Target, the putative sugar epimerase YhfK: MKVFQIGAAGGVGRRLAQRLTGRGDQVTGMHRNPEQAETVAATGATPVAGDLIHDTVEDLAAKIAGHDAVVFSAGAHGTGPDKTTAIDGAGLEKAAAAAAQAGVSRFVLVSVFPDAGRDRETSAGFEHYMRVKKSADVHLTHTALDWIVVRPGTLLDDPGSGTVTAGLAIEYGSVARDDVAAFIDAALHEPALNRVIVELTGGSTPVADAVAELVAATTRRS

Starting minibinder, 63 residues: MTVKENHEKILKKLSPFIKKDPEIFSVKFFFYQGGELSEENFKKLEKVAEKYKGKVSGLELLR

Backbone model:
């Protein structure tokens, strides 16, 4: 499988690239800053320079062309509402349009639990982030792409356990970045898991079993 | 101790105040999302560390 990663230098992104290349898949990892090229290459991925803010749909589609799937894990990471709008918002919409233009229908978005911060006081910047992430989910789910929206809980750097709780709606919690990467890796290799929003935390179900359970729950006759 | 380890330690020391201080929550949320702080988020961590230095020891930031 050939996977195009947007956000490949990030915590989830580089762990996913390591897993995909480790199984023999080909990964192209887009990075904006030249300093990130070495980080991307260290995963076994091929680094490619790109700029979500300033690349056109056509520019990005040319980079995506010939791949089997796109994974979007890029974000502004709280660097301001303008950057959040431009990257997490408009950047996601541009990537979806570019994937469609390139004929690449498989698209994974790393999103966020809507429950984040609901039990406490939050800043205006955090609330803007949450609105933009929700709007990105709405946008992607209205496309004709073969999308998956993954909503991980609080991301941790702890070693992955290989076990998760995954569902269409689950209790908010924490999850290792490595287990998020393992889930996305498994989901990319299961075409029957399609057009679903998945909430994901740490748990006791092996990743392969969690994916199979989601397929069973989402492909039943309605 | 690495810069990342220092920042994580400081955020853990500030956790008793996180429910009532949206700046602590925001910096912590985006620190764990990216695994390191941008310059903008580092400035926010500096402000929070200064705010609590009289209440919590060991808030000396590495850069």
């Amino acid at each position: 499988m050939k996977v195009f990663q947007i956000g490949a230098a990030g915590g989830v992104g580089r762990r996913l690239a390591q897993r995909l290349t480790g199984r023999g898949d080909q990964v192209t990892g887009m990075h904006r800053n030249p300093e990130q090229a070495e980080t991307v290459a260290a995963t076994g991925a091929t680094p490619v320079a790109g700029d979500l803010i300033h690349d056109t749909v056509e520019d990005l589609a040319a980079k995506i062309a010939g791949h089997d799937a796109v994974v979007f894990s890029a974000g502004a990471h709280g660097t301001g509402p303008d950057k959040t709008t431009a990257i997490d918002g408009a950047g996601l919409e541009k990537a979806a349009a570019a994937a469609a233009q390139a004929g690449v229908s498989r698209f994974v978005l790393v999103s966020v639990f809507p429950d984040a911060g609901r039990d406490r006081e939050t800043s205006a910047g955090f609330e803007h982030y949450m609105r933009v992430k929700k709007s990105a989910d709405v946008h992607l789910t209205h496309t004709a792409l073969d999308w998956i929206v993954v909503r991980p809980g609080t991301l941790l750097d702890d070693p992955g356990s290989g076990t998760v709780t995954a569902g269409l709606a689950i209790e908010y919690g924490s999850v290792a970045r490595d287990d998020v990467a393992a889930f996305i890796d498994a989901a990319l290799h299961e075409p029957a898991l399609n057009r679903v929003i998945v909430e994901l935390t740490g748990g006791s179900t092996p990743v392969a079993d969690a994916v199979a359970e989601l397929v069973a729950a989402t492909t039943r006759r309605s | 101790m690495t810069v990342k380890e220092n920042h994580e330690k400081i955020l853990k020391k500030l956790s008793p105040f996180i429910k009532k201080d949206p700046e602590i929550f925001s910096v912590k949320f985006f620190f764990y999302q990216g695994g390191e702080l941008s310059e903008e988020n580092f400035k926010k961590l500096e402000k929070v560390a200064e705010k609590y230095k009289g209440k919590v020891s060991g808030l000396e930031l590495l850069r």

The site on YhfK was made largely of loops, including H77 to T79 and much of A116 to S123, alongside the helical residues F126, Y129 and R177 and a strand from T154 to L156. The binder met it mainly through its second helix, where P22, F25, F29, F30, Y32 and Q33 all made contact. Farther out, the binder's K4 formed a salt bridge with the target's D157, while its S38 and E40 rested against T79. All structures and effects described here are model predictions, untested by experiment.

The first swap, S26E in the binder's second helix, left predicted binding about where it was. Serine had only grazed the target's S123, whereas glutamate hydrogen-bonded to that residue, backbone included, and leaned against F126. There were gains and costs elsewhere: the binder's F29 and Y32 reached V112 and L155, but its P22 and F25 lost T122, and its E8 came near the like-charged D157. These may have cancelled out. The starting design remained the current lead.

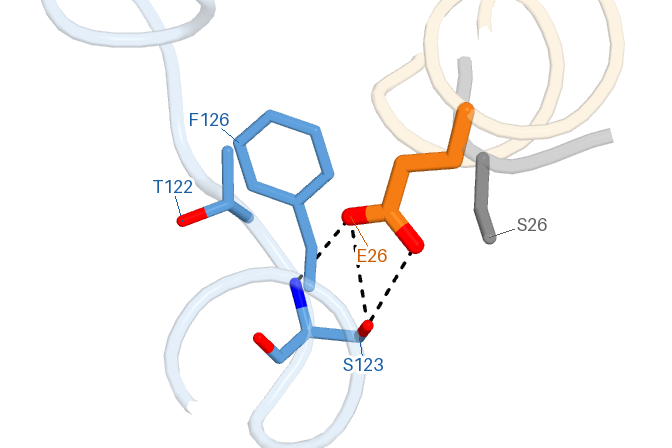
S26E beside the target's T122, S123 and F126, with the old side chain in gray, the new one in orange and target residues in blue. Here and below, any dashes link polar atoms that lie close in one sampled model; the text goes by what most predictions agree on, which may be fewer bonds.

Predicted binding worsened with G35N, in the loop after the second helix. Glycine had sat just within reach of the target's R177, and with asparagine the binder could not be placed reliably. Glycine allows backbone turns that other residues find harder and takes up almost no room, either of which might have mattered.

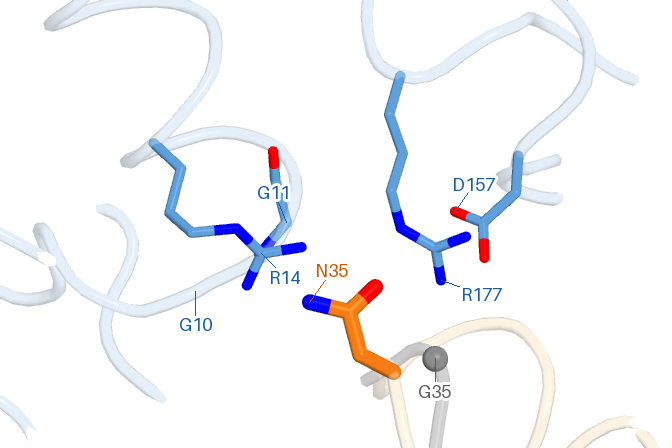
G35N with the target's R14, D157 and R177.

Swapped into the current lead, Q33Y also impaired modelled binding. This second-helix glutamine had lain against the target's Y129 and hydrogen-bonded to it. Tyrosine gave no dependable binding geometry, perhaps because a rigid ring could not put its polar group where the flexible amide had been.

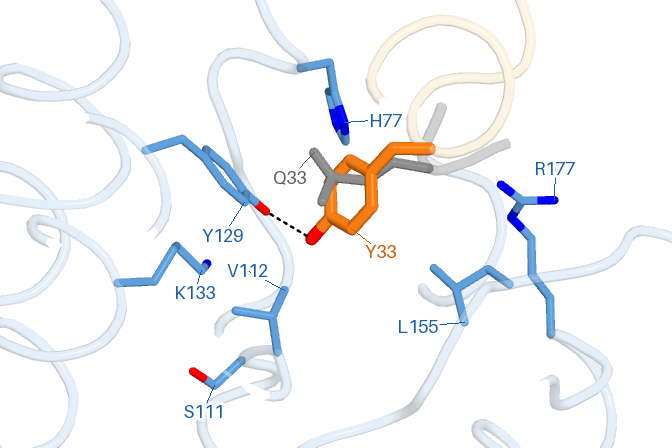
Q33Y among the target's H77, V112, Y129 and R177.

F25Y, on the same helix, was predicted to make the binder more potent. Phenylalanine had nestled among the target's G117, R120, T122 and F126. Tyrosine kept all of that and added a hydrogen bond to the backbone of G117, a plausible source of the gain, since loops often leave backbone groups free for a polar partner. The binder's F29 also picked up V112, and its Y32 reached T154 and L156. This variant became the current lead.

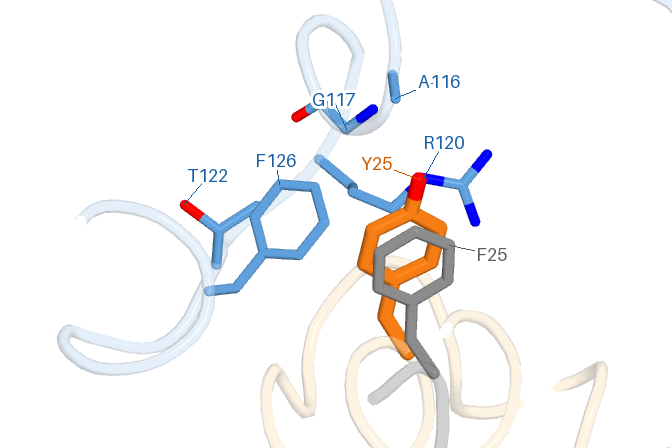
F25Y with the target's G117, R120, T122 and F126.

Computed binding fell sharply when that position was changed again, with Y25E. The complex became too uncertain to read contacts from. Glutamate can accept hydrogen bonds and might seem a fit for the target's R120, but it lacks the broad ring that had probably anchored this spot. Y25 stayed.

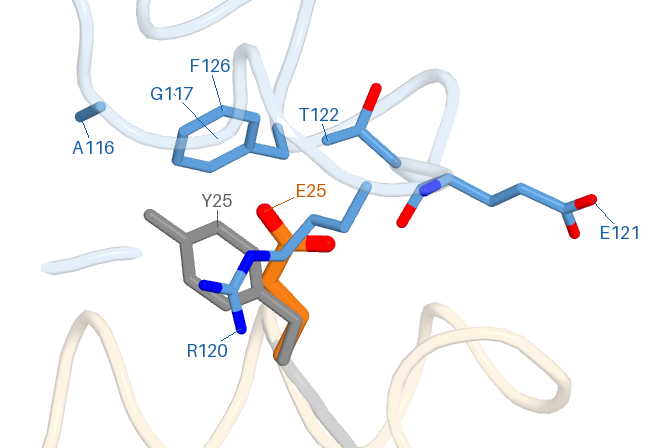
Y25E laid onto the earlier design's pose, near the target's G117, R120, T122 and F126.

Introducing F30M into the second helix badly impaired predicted binding. The phenylalanine had touched the target's H77, G78, F126 and Y129, and methionine left the binder without a well-defined placement. Though hydrophobic too, its flexible chain may have been a poor substitute for a flat ring among aromatic neighbours.

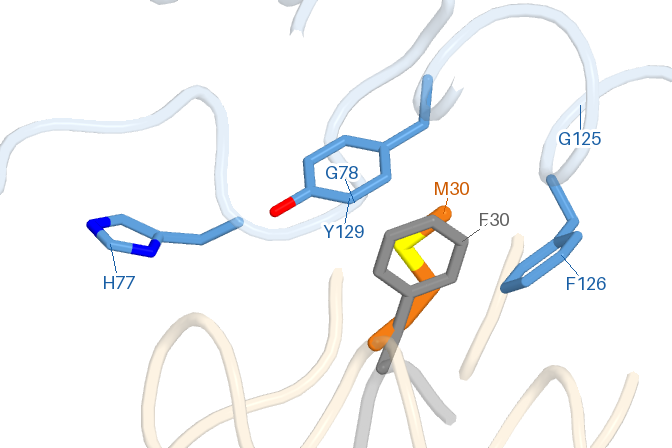
F30M with the target's H77, G78, F126 and Y129.

S26E, tried again with Y25 now in place, made the binder more potent in the prediction. Where serine had hardly reached the target's S123, glutamate lay against it and formed a hydrogen bond. The earlier losses at T122 did not recur, possibly because the tyrosine steadied the helix. The same swap can evidently count differently in different surroundings, and this time E26 joined the current lead.

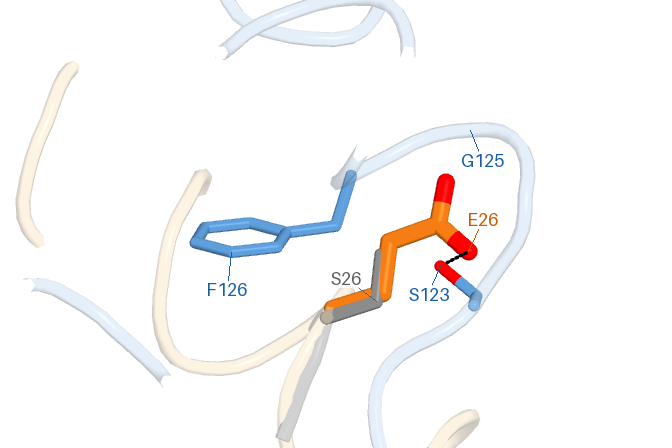
S26E near the target's S123, G125 and F126.

Modelled binding dropped steeply with K28M. Neither lysine nor methionine at this second-helix position made lasting contact with the target, so the contacts did not explain the result. An effect on the binder's own fold or charge was possible.

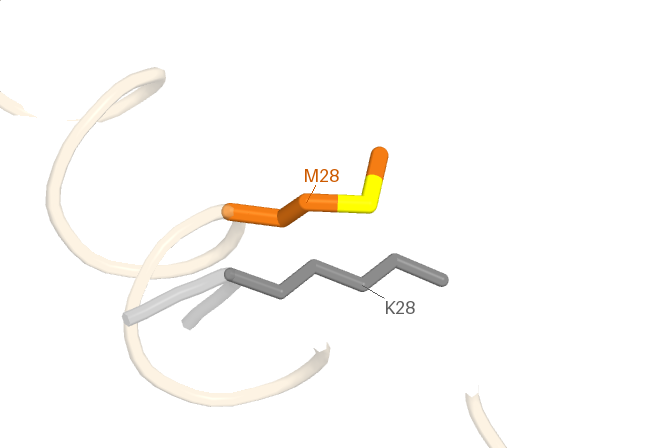
K28M, with no target residue close enough to be drawn.

Placed in the current lead, P22R greatly weakened predicted binding. Proline, near the start of the second helix, had fitted against the target's E121, T122 and S123. Arginine might in principle have paired with E121, but no reliable complex emerged. The compact, rigid proline may have both shaped the helix and matched the loop.

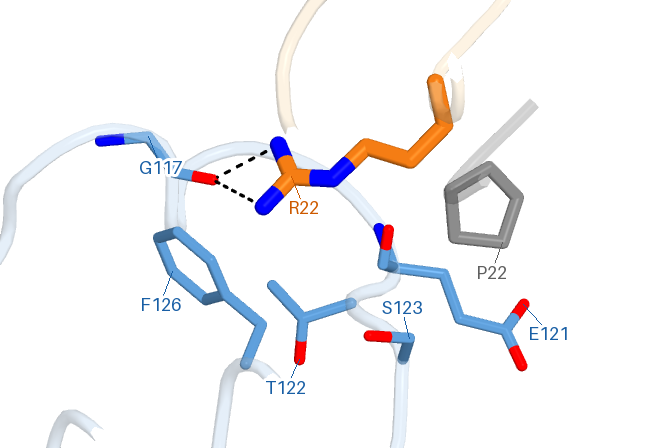
P22R beside the target's E121, T122 and S123.

E26N was expected to leave the binder far less potent. Glutamate's hydrogen bond and close fit with the target's S123 gave way to an uncertain arrangement. Asparagine is shorter, uncharged and less comfortable in a helix. Since the small, neutral serine had been tolerated here, lost reach or charge alone seemed unlikely to account for so large a drop.

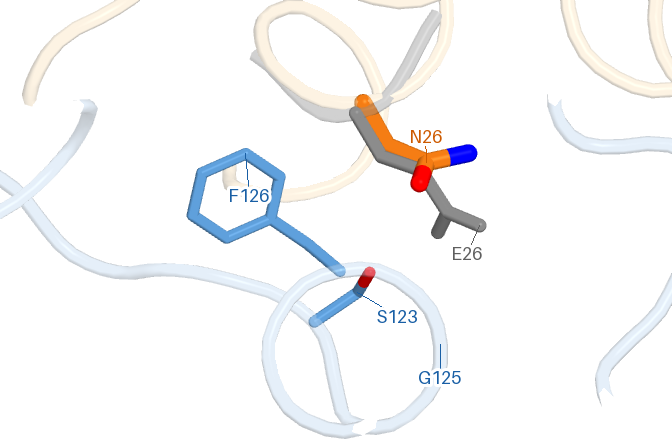
E26N with the target's S123, G125 and F126.

Predicted binding again became much worse with F30M, this time in the design carrying both Y25 and E26. The ring had been lying against the target's H77, G78 and Y129, and methionine once more yielded no trustworthy placement. A loss in both backgrounds strengthened the case that the ring itself mattered.

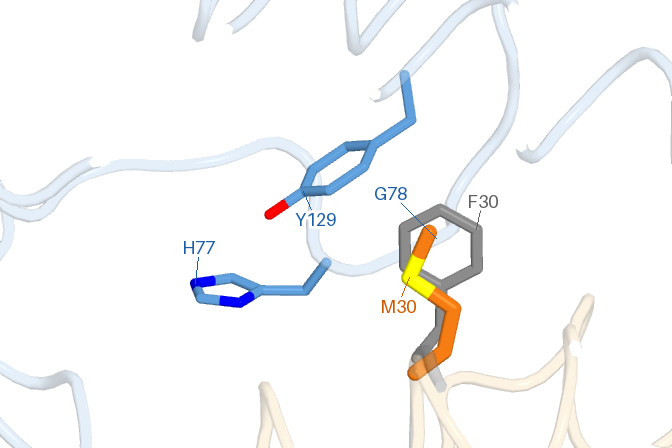
F30M near the target's H77, G78 and Y129.

Swapping in Q33F severely impaired computed binding. In the current lead, the glutamine hydrogen-bonded to the target's H77 and Y129, while its backbone bonded to R177. Phenylalanine has no polar group on its side chain and, like tyrosine before it, left the complex poorly defined.

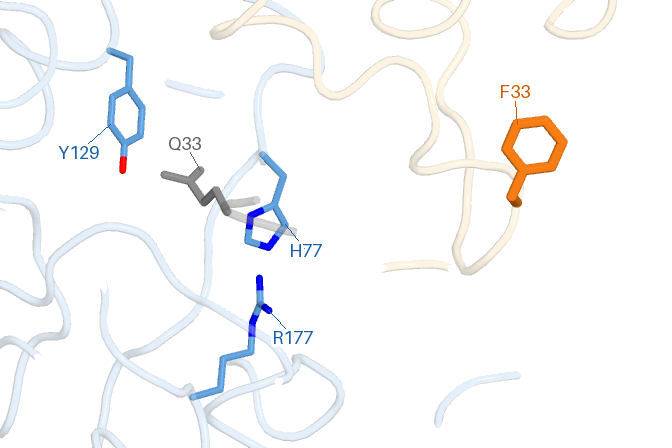
Q33F laid onto the earlier design's pose, with the target's H77, Y129 and R177.

P22L made the binder much less potent in the model. Proline's fit against the target's E121 to S123 was replaced by no convincing arrangement. Leucine carries no charge, which suggested that arginine's trouble had been more than electrostatic, and that size or backbone shape counted.

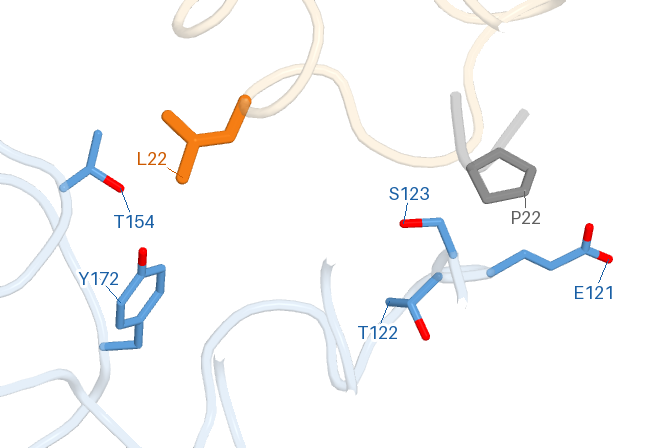
P22L laid onto the earlier design's pose, beside the target's E121, T122 and S123.

With Q33I, predicted binding worsened greatly. Isoleucine still touched the target's H77 and Y129 and kept the backbone bond to R177, but could not make glutamine's side-chain hydrogen bonds. Farther away, the binder's K19 lost its hold on R120 and E121, and its Y25 lost the bond to G117. The glutamine may therefore have helped seat the whole interface.

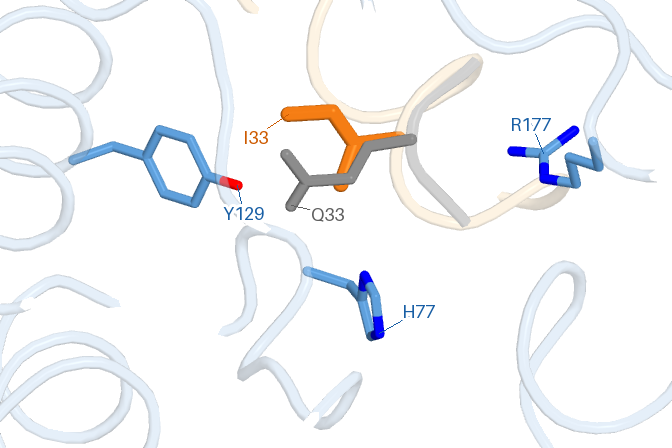
Q33I with the target's H77, Y129 and R177.

Brought into the current lead, Y25V caused a large loss in modelled binding, and the binder's position became unclear. Valine was presumably too short to span the target's G117, R120, T122 and F126, and it had no hydroxyl for the G117 backbone. Together with glutamate, it pointed to a need for an aromatic ring.

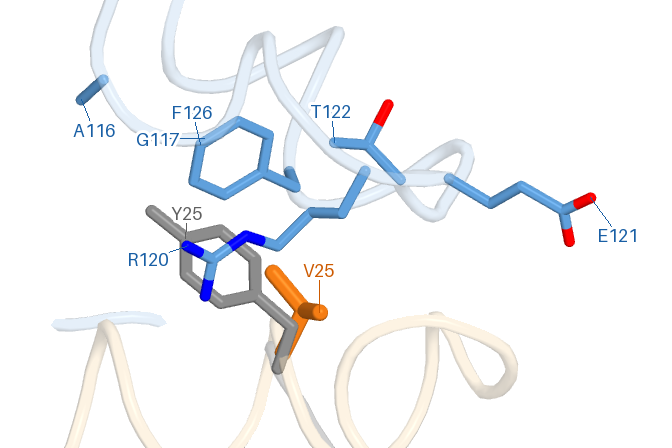
Y25V among the target's G117, R120, T122 and F126.

N41S, in the binder's third helix, was predicted to render it more potent. Asparagine had pressed against the target's G78 and hydrogen-bonded to the backbone of H77 and G78, while serine only brushed G78. The binder's S38 now bonded to the G78 backbone instead, and its Q33 lost the bond to H77. The contacts did not clearly explain the gain, though a smaller side chain may have let the neighbouring loop settle better. S41 was carried forward.

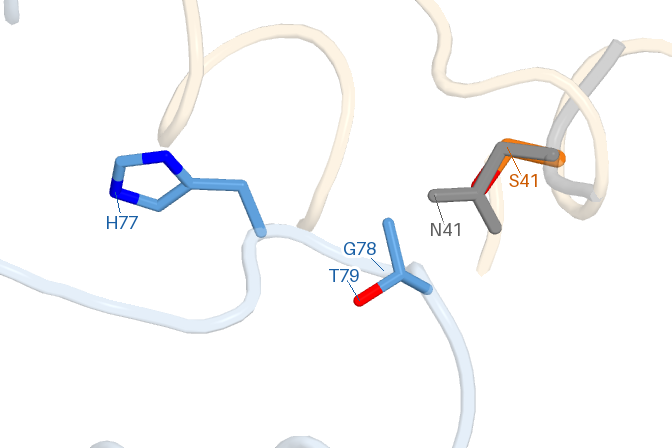
N41S beside the target's H77, G78 and T79.

Computed binding was far poorer with P22M. Proline had still been resting against the target's E121, T122 and S123, and methionine produced no dependable complex. Like arginine and leucine, it was larger and lacked the ring that constrains proline's backbone, so the same explanation plausibly applied.

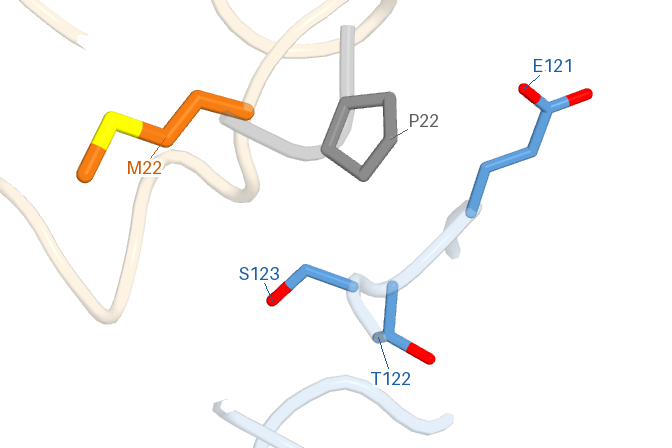
P22M laid onto the earlier design's pose, near the target's E121, T122 and S123.

The best design overall combined F25Y, S26E and N41S. It was predicted to bind far better than the starting design, and its interface was modelled with confidence.

Its sequence: MTVKENHEKILKKLSPFIKKDPEIYEVKFFFYQGGELSEESFKKLEKVAEKYKGKVSGLELLR

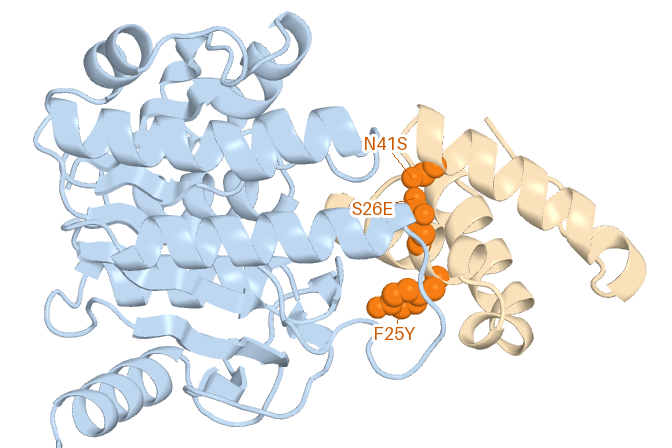
The whole final complex, with the target in pale blue, the binder in pale orange and the side chains that differ from the start as orange spheres.

For this target, the predictions favored a helix that presents aromatic rings with well-placed polar groups beside them. Binder position 25 did best with tyrosine, filling the space by the target's R120, T122 and F126 while bonding to the G117 backbone. Position 30 preferred phenylalanine against H77, G78 and Y129, and position 22 preferred proline against E121 to S123. The polar partners were glutamine at 33 for Y129 and, with Y25 present, glutamate at 26 for S123. Off that helix, small residues were favored: glycine at 35 and serine at 41. The binder's K4, K19, F29, Y32, S38 and E40 also contributed contacts, but were never varied.

The predictions argued against trading the rings at 25 and 30 for non-aromatic side chains, putting larger residues at 22, asparagine at 26 or 35, or aromatic or hydrophobic residues at 33. They also favored keeping the binder's K28, which was sensitive to change despite having no steady contact with the target.